# Nanobody substitutions against a DUF3253 domain-containing protein

The target is a DUF3253 domain-containing protein, or possibly one domain of it, and the binder is a nanobody (VHH). Every structure and outcome here is a computer prediction rather than a measurement.

Target sequence: MSGMSQTDDLESAILRLAAERGAGRTICPSEAARAIGGDHPDGWGPLMQPIRRIAVRLMKEGRIIITRKGRPVDPDDFRGVYRLSLPSSE

Starting design: QVQLQESGGGLVQAGGSLRLSCAASGSTSSIELMGWYRQAPGKEREQVAGILNNGKTFYADSVKGRFTISRDNDTVYLQMNSLKPEDTAVYYCAAYSLLGGDPPRLIVYWGQGTQVTVSS

Modelled complex:
Amino acid sequence: MSGMSQTDDLESAILRLAAERGAGRTICPSEAARAIGGDHPDGWGPLMQPIRRIAVRLMKEGRIIITRKGRPVDPDDFRGVYRLSLPSSE
Amino acid sequence: QVQLQESGGGLVQAGGSLRLSCAASGSTSSIELMGWYRQAPGKEREQVAGILNNGKTFYADSVKGRFTISRDNDTVYLQMNSLKPEDTAVYYCAAYSLLGGDPPRLIVYWGQGTQVTVSS
Repeated sequence: MSGMSQTDDLESAILRLAAERGAGRTICPSEAARAIGGDHPDGWGPLMQPIRRIAVRLMKEGRIIITRKGRPVDPDDFRGVYRLSLPSSE
Repeated sequence: QVQLQESGGGLVQAGGSLRLSCAASGSTSSIELMGWYRQAPGKEREQVAGILNNGKTFYADSVKGRFTISRDNDTVYLQMNSLKPEDTAVYYCAAYSLLGGDPPRLIVYWGQGTQVTVSS
């Protein structure tokens, strides 16, 4: 039983799913939550807050972009439904 | 395509100032976000500052109050005041473009990096 790397598992899920969707396209953060917590809302719902924290960190590292309605957000000040993008390089 | 030309890096004493510039050229009308990142040896790349197309700015906590990002047309500046040795890093300009298509794609362009060294 490994309980130590949930943050790492969530981060890896975000990056893997965004890459599978295709660089430059977007995923919903609940896709990563479901990948780790399962399809029942009691399993994935609690993961949404840590996913948001990880997404903000990844954007600040230049590894993903958080978007709302197709446009990048201020990672320190955004509200509402958002999506995650692994931007295509060049 | 977008090309980024950085300038303004160098060696400065602690407490001093530098102003970085990043001129974007090419298909610049599609740029939605420009910003600065930095990477010190042995550390992960980190955001320094960003400026959105609507003029909204954001900063890493470690530089708030000391650094100011601004934009004039397709050139972005980073005014760095009260520099500390821990600001020593390669600074990279980045531009994020929303390219057309169905669905549209988000493309990132990086500059080559400019070294900033802050001596004590």

Residues are numbered sequentially along each chain, not by an antibody scheme.

The starting design uses all three binding loops. In CDR1, Glu32 and Leu33 meet target Arg71 and Pro72. In CDR2, Leu52, Lys56 and Phe58 follow the same target loop from Pro72 to Asp77. CDR3 covers target Ile65 and Pro87, makes backbone hydrogen bonds to Gly24 and Ser88, and reaches Glu90. The nanobody's framework lies against the end of a target helix, around Lys60 to Gly62.

Each round makes a substitution in the working design, the best so far, and is judged against it.

## 1. Tyr109 to Asn

Tyr109 in CDR3 rests against Glu90, the last residue of the target chain. Replacing it with Asn is expected to help, and Asn109 enters the working design.

The new residue has no lasting contact with the target. The aromatic ring appears dispensable, but the contacts do not explain the gain.

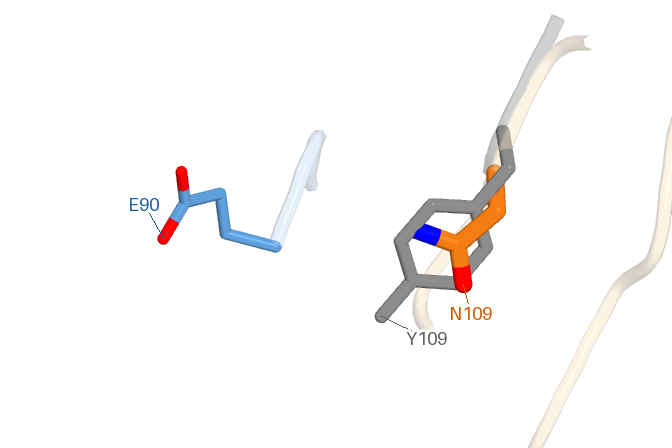
Tyr109 to Asn, with the old side chain in gray, the new one in orange and target Glu90 in blue. Only one of the repeated predictions is pictured each time, with dashes for its possible hydrogen bonds; some don't hold up in repeat predictions, and the text doesn't count them.

## 2. Leu52 to Phe

Leu52 in CDR2 lies along target Pro72, Val73 and Asp74. The calculation disfavors Phe here, so Leu stays.

Phe keeps Val73 and Asp74 but loses Pro72. Elsewhere, binder Tyr37 gains a hydrogen bond to the backbone of target Met59, while CDR1 and CDR3 lose contacts, including the bond from Leu106 to target Gly24. The larger ring may shift how the nanobody sits.

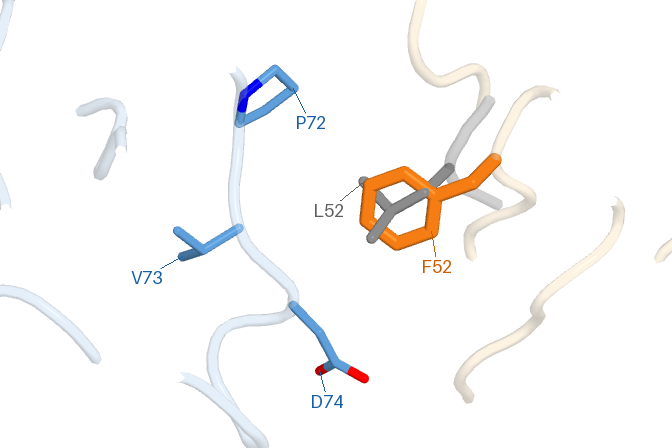
Leu52 to Phe, beside target Pro72, Val73 and Asp74.

## 3. Val108 to Arg

Val108 in CDR3 touches target Pro87 and pairs its backbone with that of Ser88. Arg is predicted to be harmful and is not kept.

Both local contacts survive, but framework Gln47 gives up its hydrogen bond and packing with target Lys60 and meets Gly62 instead. A long, charged side chain may fit less neatly beside the proline than compact Val does.

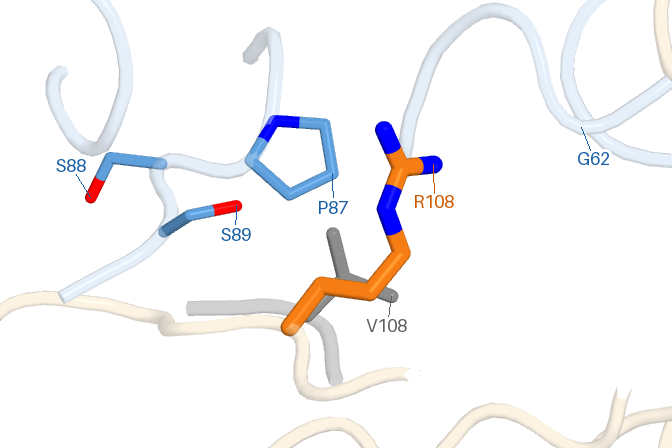
Val108 to Arg, with target Gly62, Pro87, Ser88 and Ser89.

## 4. Leu106 to Met

In the working design, CDR3's Leu106 contacts target Ile65 and Pro72, and its backbone bonds to Gly24 and Ser88. Met is predicted to be harmless but no real improvement, so Leu is retained.

Met reproduces these contacts, and binder Tyr37 gains a hydrogen bond to the backbone of target Met59. The site seems to accept another hydrophobic side chain of similar size.

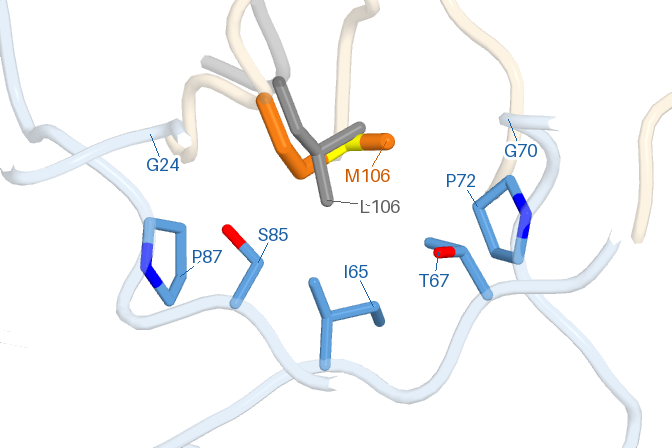
Leu106 to Met, among target residues including Gly24, Ile65 and Pro72.

## 5. Arg105 to Asn

Arg105 in CDR3 forms hydrogen bonds with target Ser88 and the backbone of Ala23. The predicted effect of Asn is negative, and the working design keeps Arg.

Asn touches target Gly24 but makes neither bond. It is probably too short to bridge these two stretches of the target.

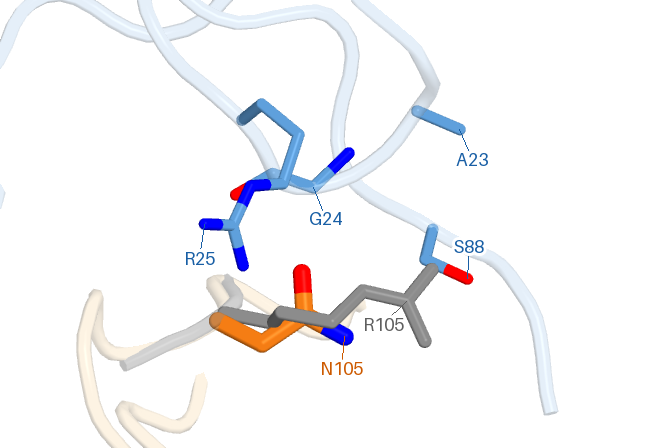
Arg105 to Asn, near target Ala23, Gly24, Arg25 and Ser88.

## 6. Val108 to Ile

This round adds a carbon to Val108, which sits against target Pro87 with a backbone bond to Ser88. The substitution is expected to hurt considerably and is dropped.

Ile holds the backbone bond but loses Pro87, and neighboring binder Ile107 no longer rests on target Ser88. Taken with the Arg result, this suggests little tolerance for side chains larger than Val.

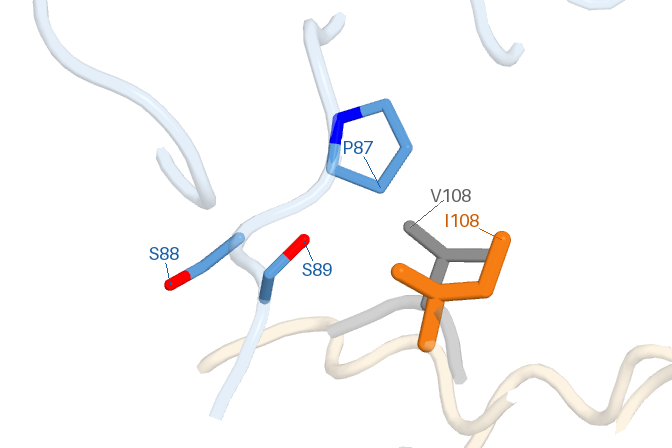
Val108 to Ile, alongside target Pro87, Ser88 and Ser89.

## 7. Leu106 to Ile

Leu106, which meets target Ile65 and Pro72 and bonds through its backbone to Gly24 and Ser88, is exchanged for its isomer. Ile is favored by the calculation and is carried forward.

The backbone bonds persist, while the side chain trades Pro72 for Thr67, on the same target strand as Ile65. Branching closer to the backbone may suit this strand surface. Binder Tyr37 also bonds to target Met59, but that bond appears without a net benefit in rounds 2 and 4, so it is unlikely to be the whole explanation.

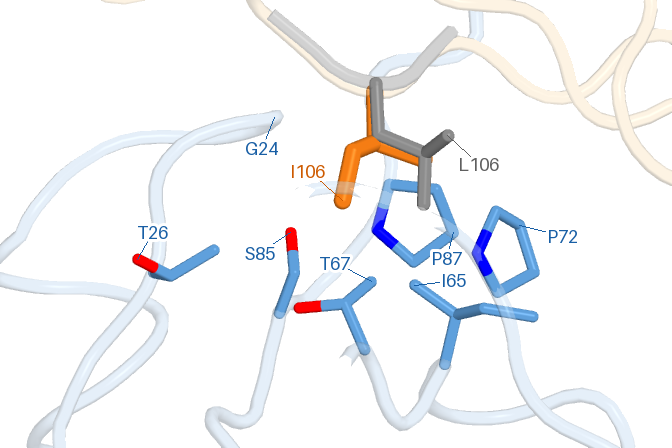
Leu106 to Ile, with target residues including Ile65, Thr67 and Pro72.

## 8. Phe58 to Ile

The ring of Phe58 in CDR2 lies against target Asp74 and Pro75. Ile is strongly disfavored by the calculation, so Phe remains.

Ile still reaches both residues, but binder Leu52 loses target Val73, and framework Arg45 loses a hydrogen bond to the backbone of target Gly62. Aromatic rings often stack well on proline, and a smaller, branched side chain may support the surrounding interface less well.

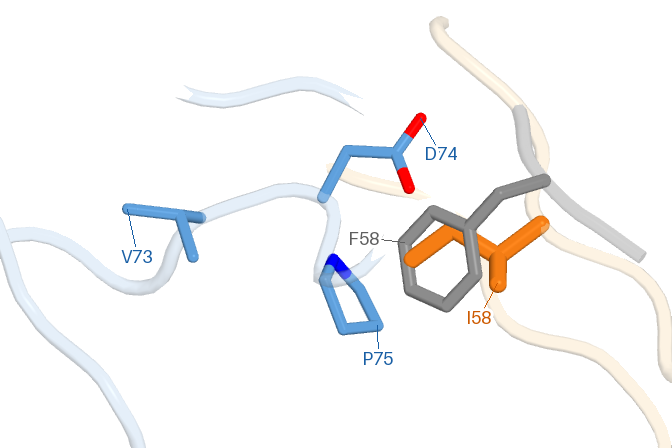
Phe58 to Ile, next to target Val73, Asp74 and Pro75.

## 9. Leu52 to Val

Leu52 now contacts target Val73 and Asp74. Shortening it to Val has a large negative predicted effect, and Leu is kept.

The nanobody can no longer be placed reliably on the target, leaving no new contacts to interpret. Since both a larger and a smaller residue fare worse, Leu's particular reach and shape probably matter.

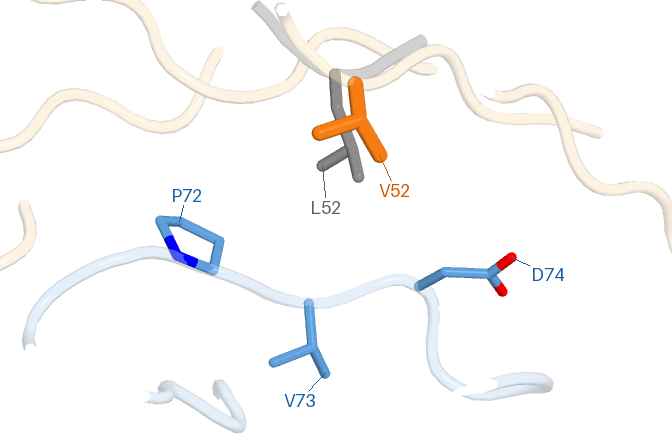
Leu52 to Val, with target Pro72, Val73 and Asp74.

## 10. Phe58 to Leu

Leu takes the place of Phe58 over target Asp74 and Pro75. This is predicted to be very harmful and is set aside.

As with Ile, the direct contacts remain while binder Leu52 loses target Val73. Framework Arg45 also loses a hydrogen bond to the backbone of target Glu61. Hydrophobicity alone seems insufficient, which points to the broad, flat ring as the useful feature.

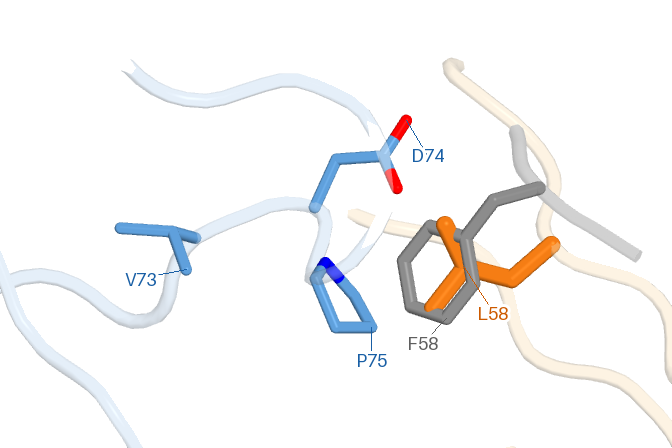
Phe58 to Leu, beside target Val73, Asp74 and Pro75.

## 11. Lys56 to Phe

Lys56 in CDR2 forms salt bridges with target Asp74 and Asp77. Phe is expected to hurt badly, so the working design retains Lys.

No dependable arrangement of the complex emerges. The likely cause is that an uncharged ring cannot replace the positive partner of these aspartates.

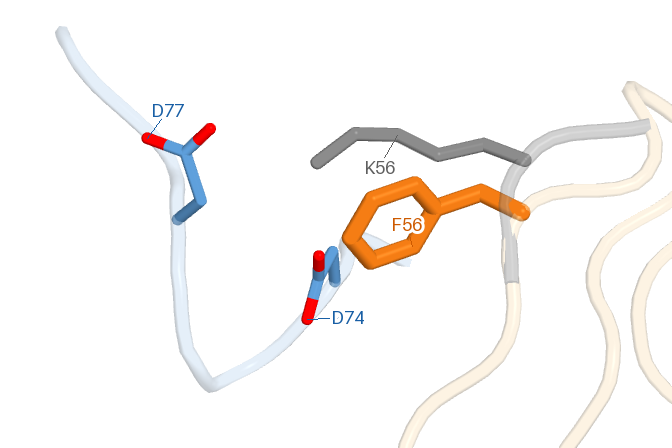
Lys56 to Phe, near target Asp74 and Asp77.

## 12. Phe58 to Lys

This substitution puts a positive charge where Phe58 meets target Asp74 and Pro75. The calculation heavily disfavors it, and Phe stays.

The modelled position of the nanobody becomes uncertain. Although an aspartate is close, a flexible, charged chain apparently cannot stand in for the ring, consistent with the Ile and Leu results.

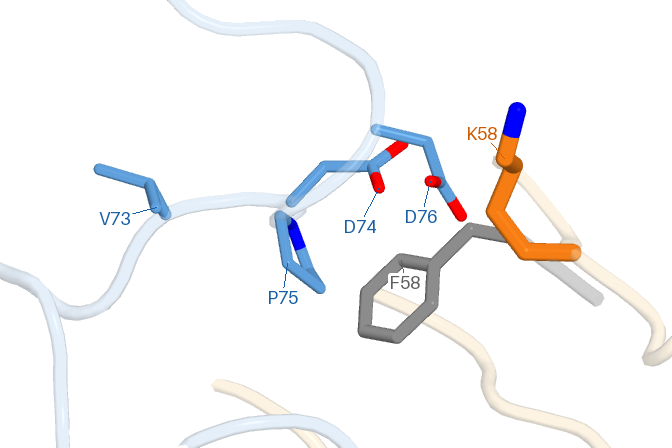
Phe58 to Lys, with target Val73, Asp74, Pro75 and Asp76.

## 13. Ile106 to Gln

Ile106 covers target Ile65 and Thr67, with backbone bonds to Gly24 and Ser88. Gln is predicted to be harmful and is not adopted.

It keeps the backbone bonds but leaves Ile65 and Thr67, touching target Gly24 and Pro87 and bonding to the backbone of Gly70. Binder Arg105 also loses its contact with target Gly24. The added hydrogen bond seems a poor trade for the nonpolar contact with Ile65 that Leu, Met and Ile all provide.

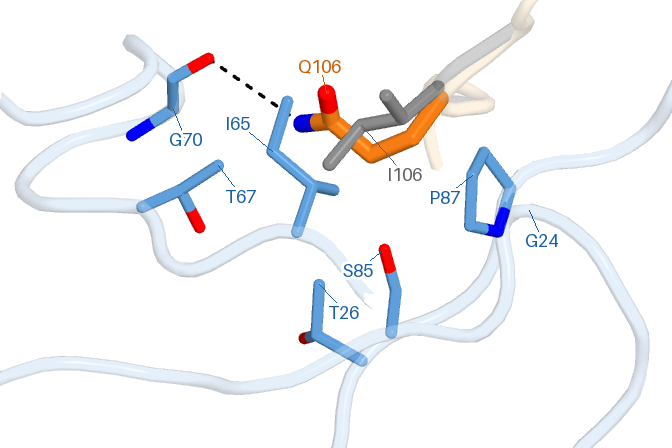
Ile106 to Gln, among target residues including Gly24, Ile65, Thr67, Gly70 and Pro87.

## 14. Leu33 to Ile

Leu33 in CDR1 leans on target Pro72. For Ile, the predicted effect is strongly negative, and Leu is retained.

The calculation finds no trustworthy placement for this variant, so contacts cannot explain the result. Moving the branch point may spoil the fit against the proline or alter CDR1's shape. The same exchange is favored at position 106, which shows how much a conservative substitution depends on its surroundings.

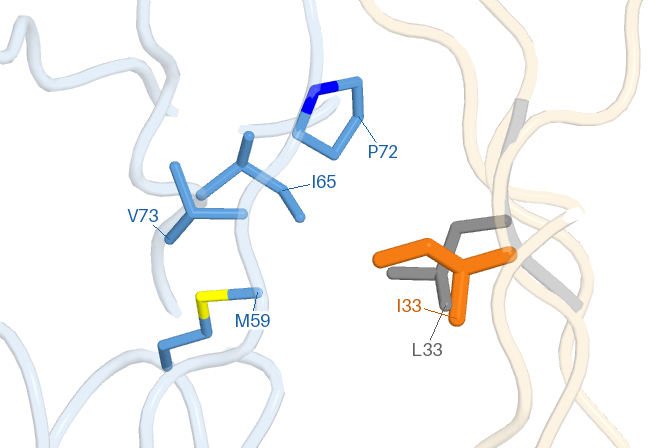
Leu33 to Ile, with target Met59, Ile65, Pro72 and Val73.

## 15. Ile107 to Met

Ile107 in CDR3 sits against Ser88 and Glu90 in the target's tail. Met is predicted to be helpful and joins the working design.

Its partners are the same, so the contacts offer no clear reason. An unbranched, flexible side chain may settle more easily along the tail.

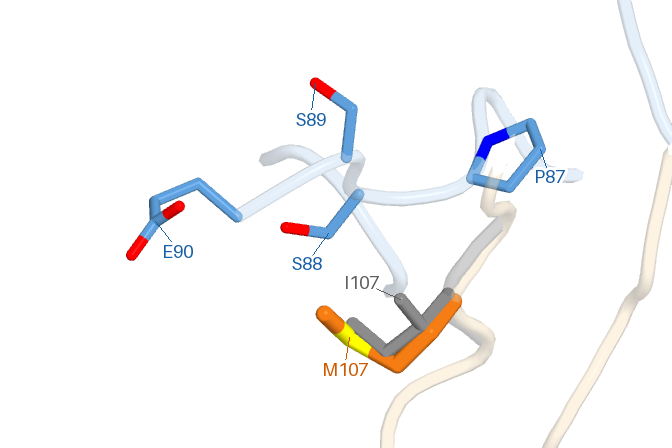
Ile107 to Met, alongside target Pro87, Ser88, Ser89 and Glu90.

## 16. Glu32 to Phe

Glu32 in CDR1 makes a salt bridge with target Arg71 and touches Pro72. Phe is expected to hurt severely, and Glu stays.

The complex has no reliable modelled geometry. As at position 56, removing a complementary charge is a plausible cause, although the ring's bulk may contribute.

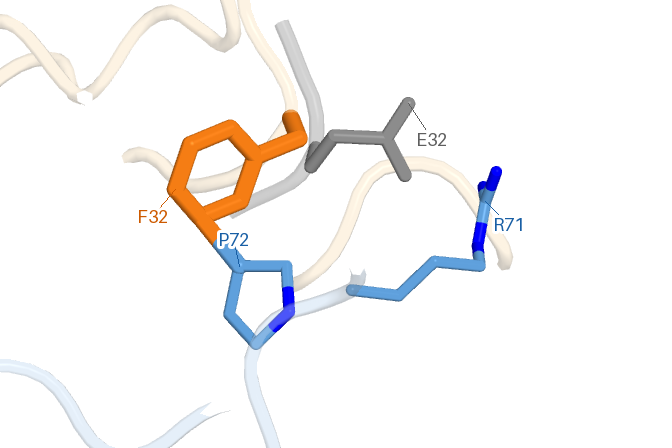
Glu32 to Phe, near target Arg71 and Pro72.

## The final design and what the target wants

The best design combines Tyr109 to Asn, Leu106 to Ile and Ile107 to Met, all in CDR3. The calculation strongly favors it over the start and models its interface with confidence.

Final sequence: QVQLQESGGGLVQAGGSLRLSCAASGSTSSIELMGWYRQAPGKEREQVAGILNNGKTFYADSVKGRFTISRDNDTVYLQMNSLKPEDTAVYYCAAYSLLGGDPPRIMVNWGQGTQVTVSS

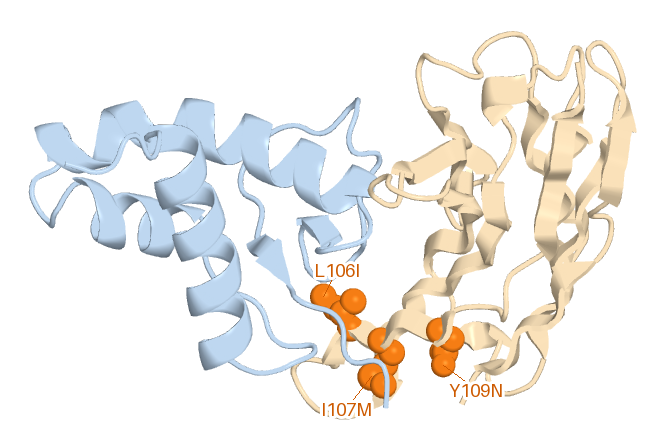
The final complex, with the target in pale blue, the binder in pale orange and the side chains that differ from the start as orange spheres.

Along the target loop from Arg71 to Asp77, the predictions favor matched charges and closely fitted nonpolar side chains. On the binder, that means acidic Glu32 facing the arginine, basic Lys56 facing Asp74 and Asp77, Leu at both 33 and 52, and aromatic Phe58 against target Pro75.

In CDR3, they favor a hydrophobic residue at 106 against target Ile65, with Ile the best of those tried, and compact Val108 against target Pro87. Both positions also anchor the loop through backbone hydrogen bonds. Long, hydrogen-bonding Arg is preferred at 105, Met over Ile at 107, and Asn over Tyr at 109.

The predictions argue against swapping the salt-bridging residues for Phe, removing the ring at 58, reshaping the leucines at 33 and 52, shortening Arg105, placing a polar side chain at 106 or enlarging Val108.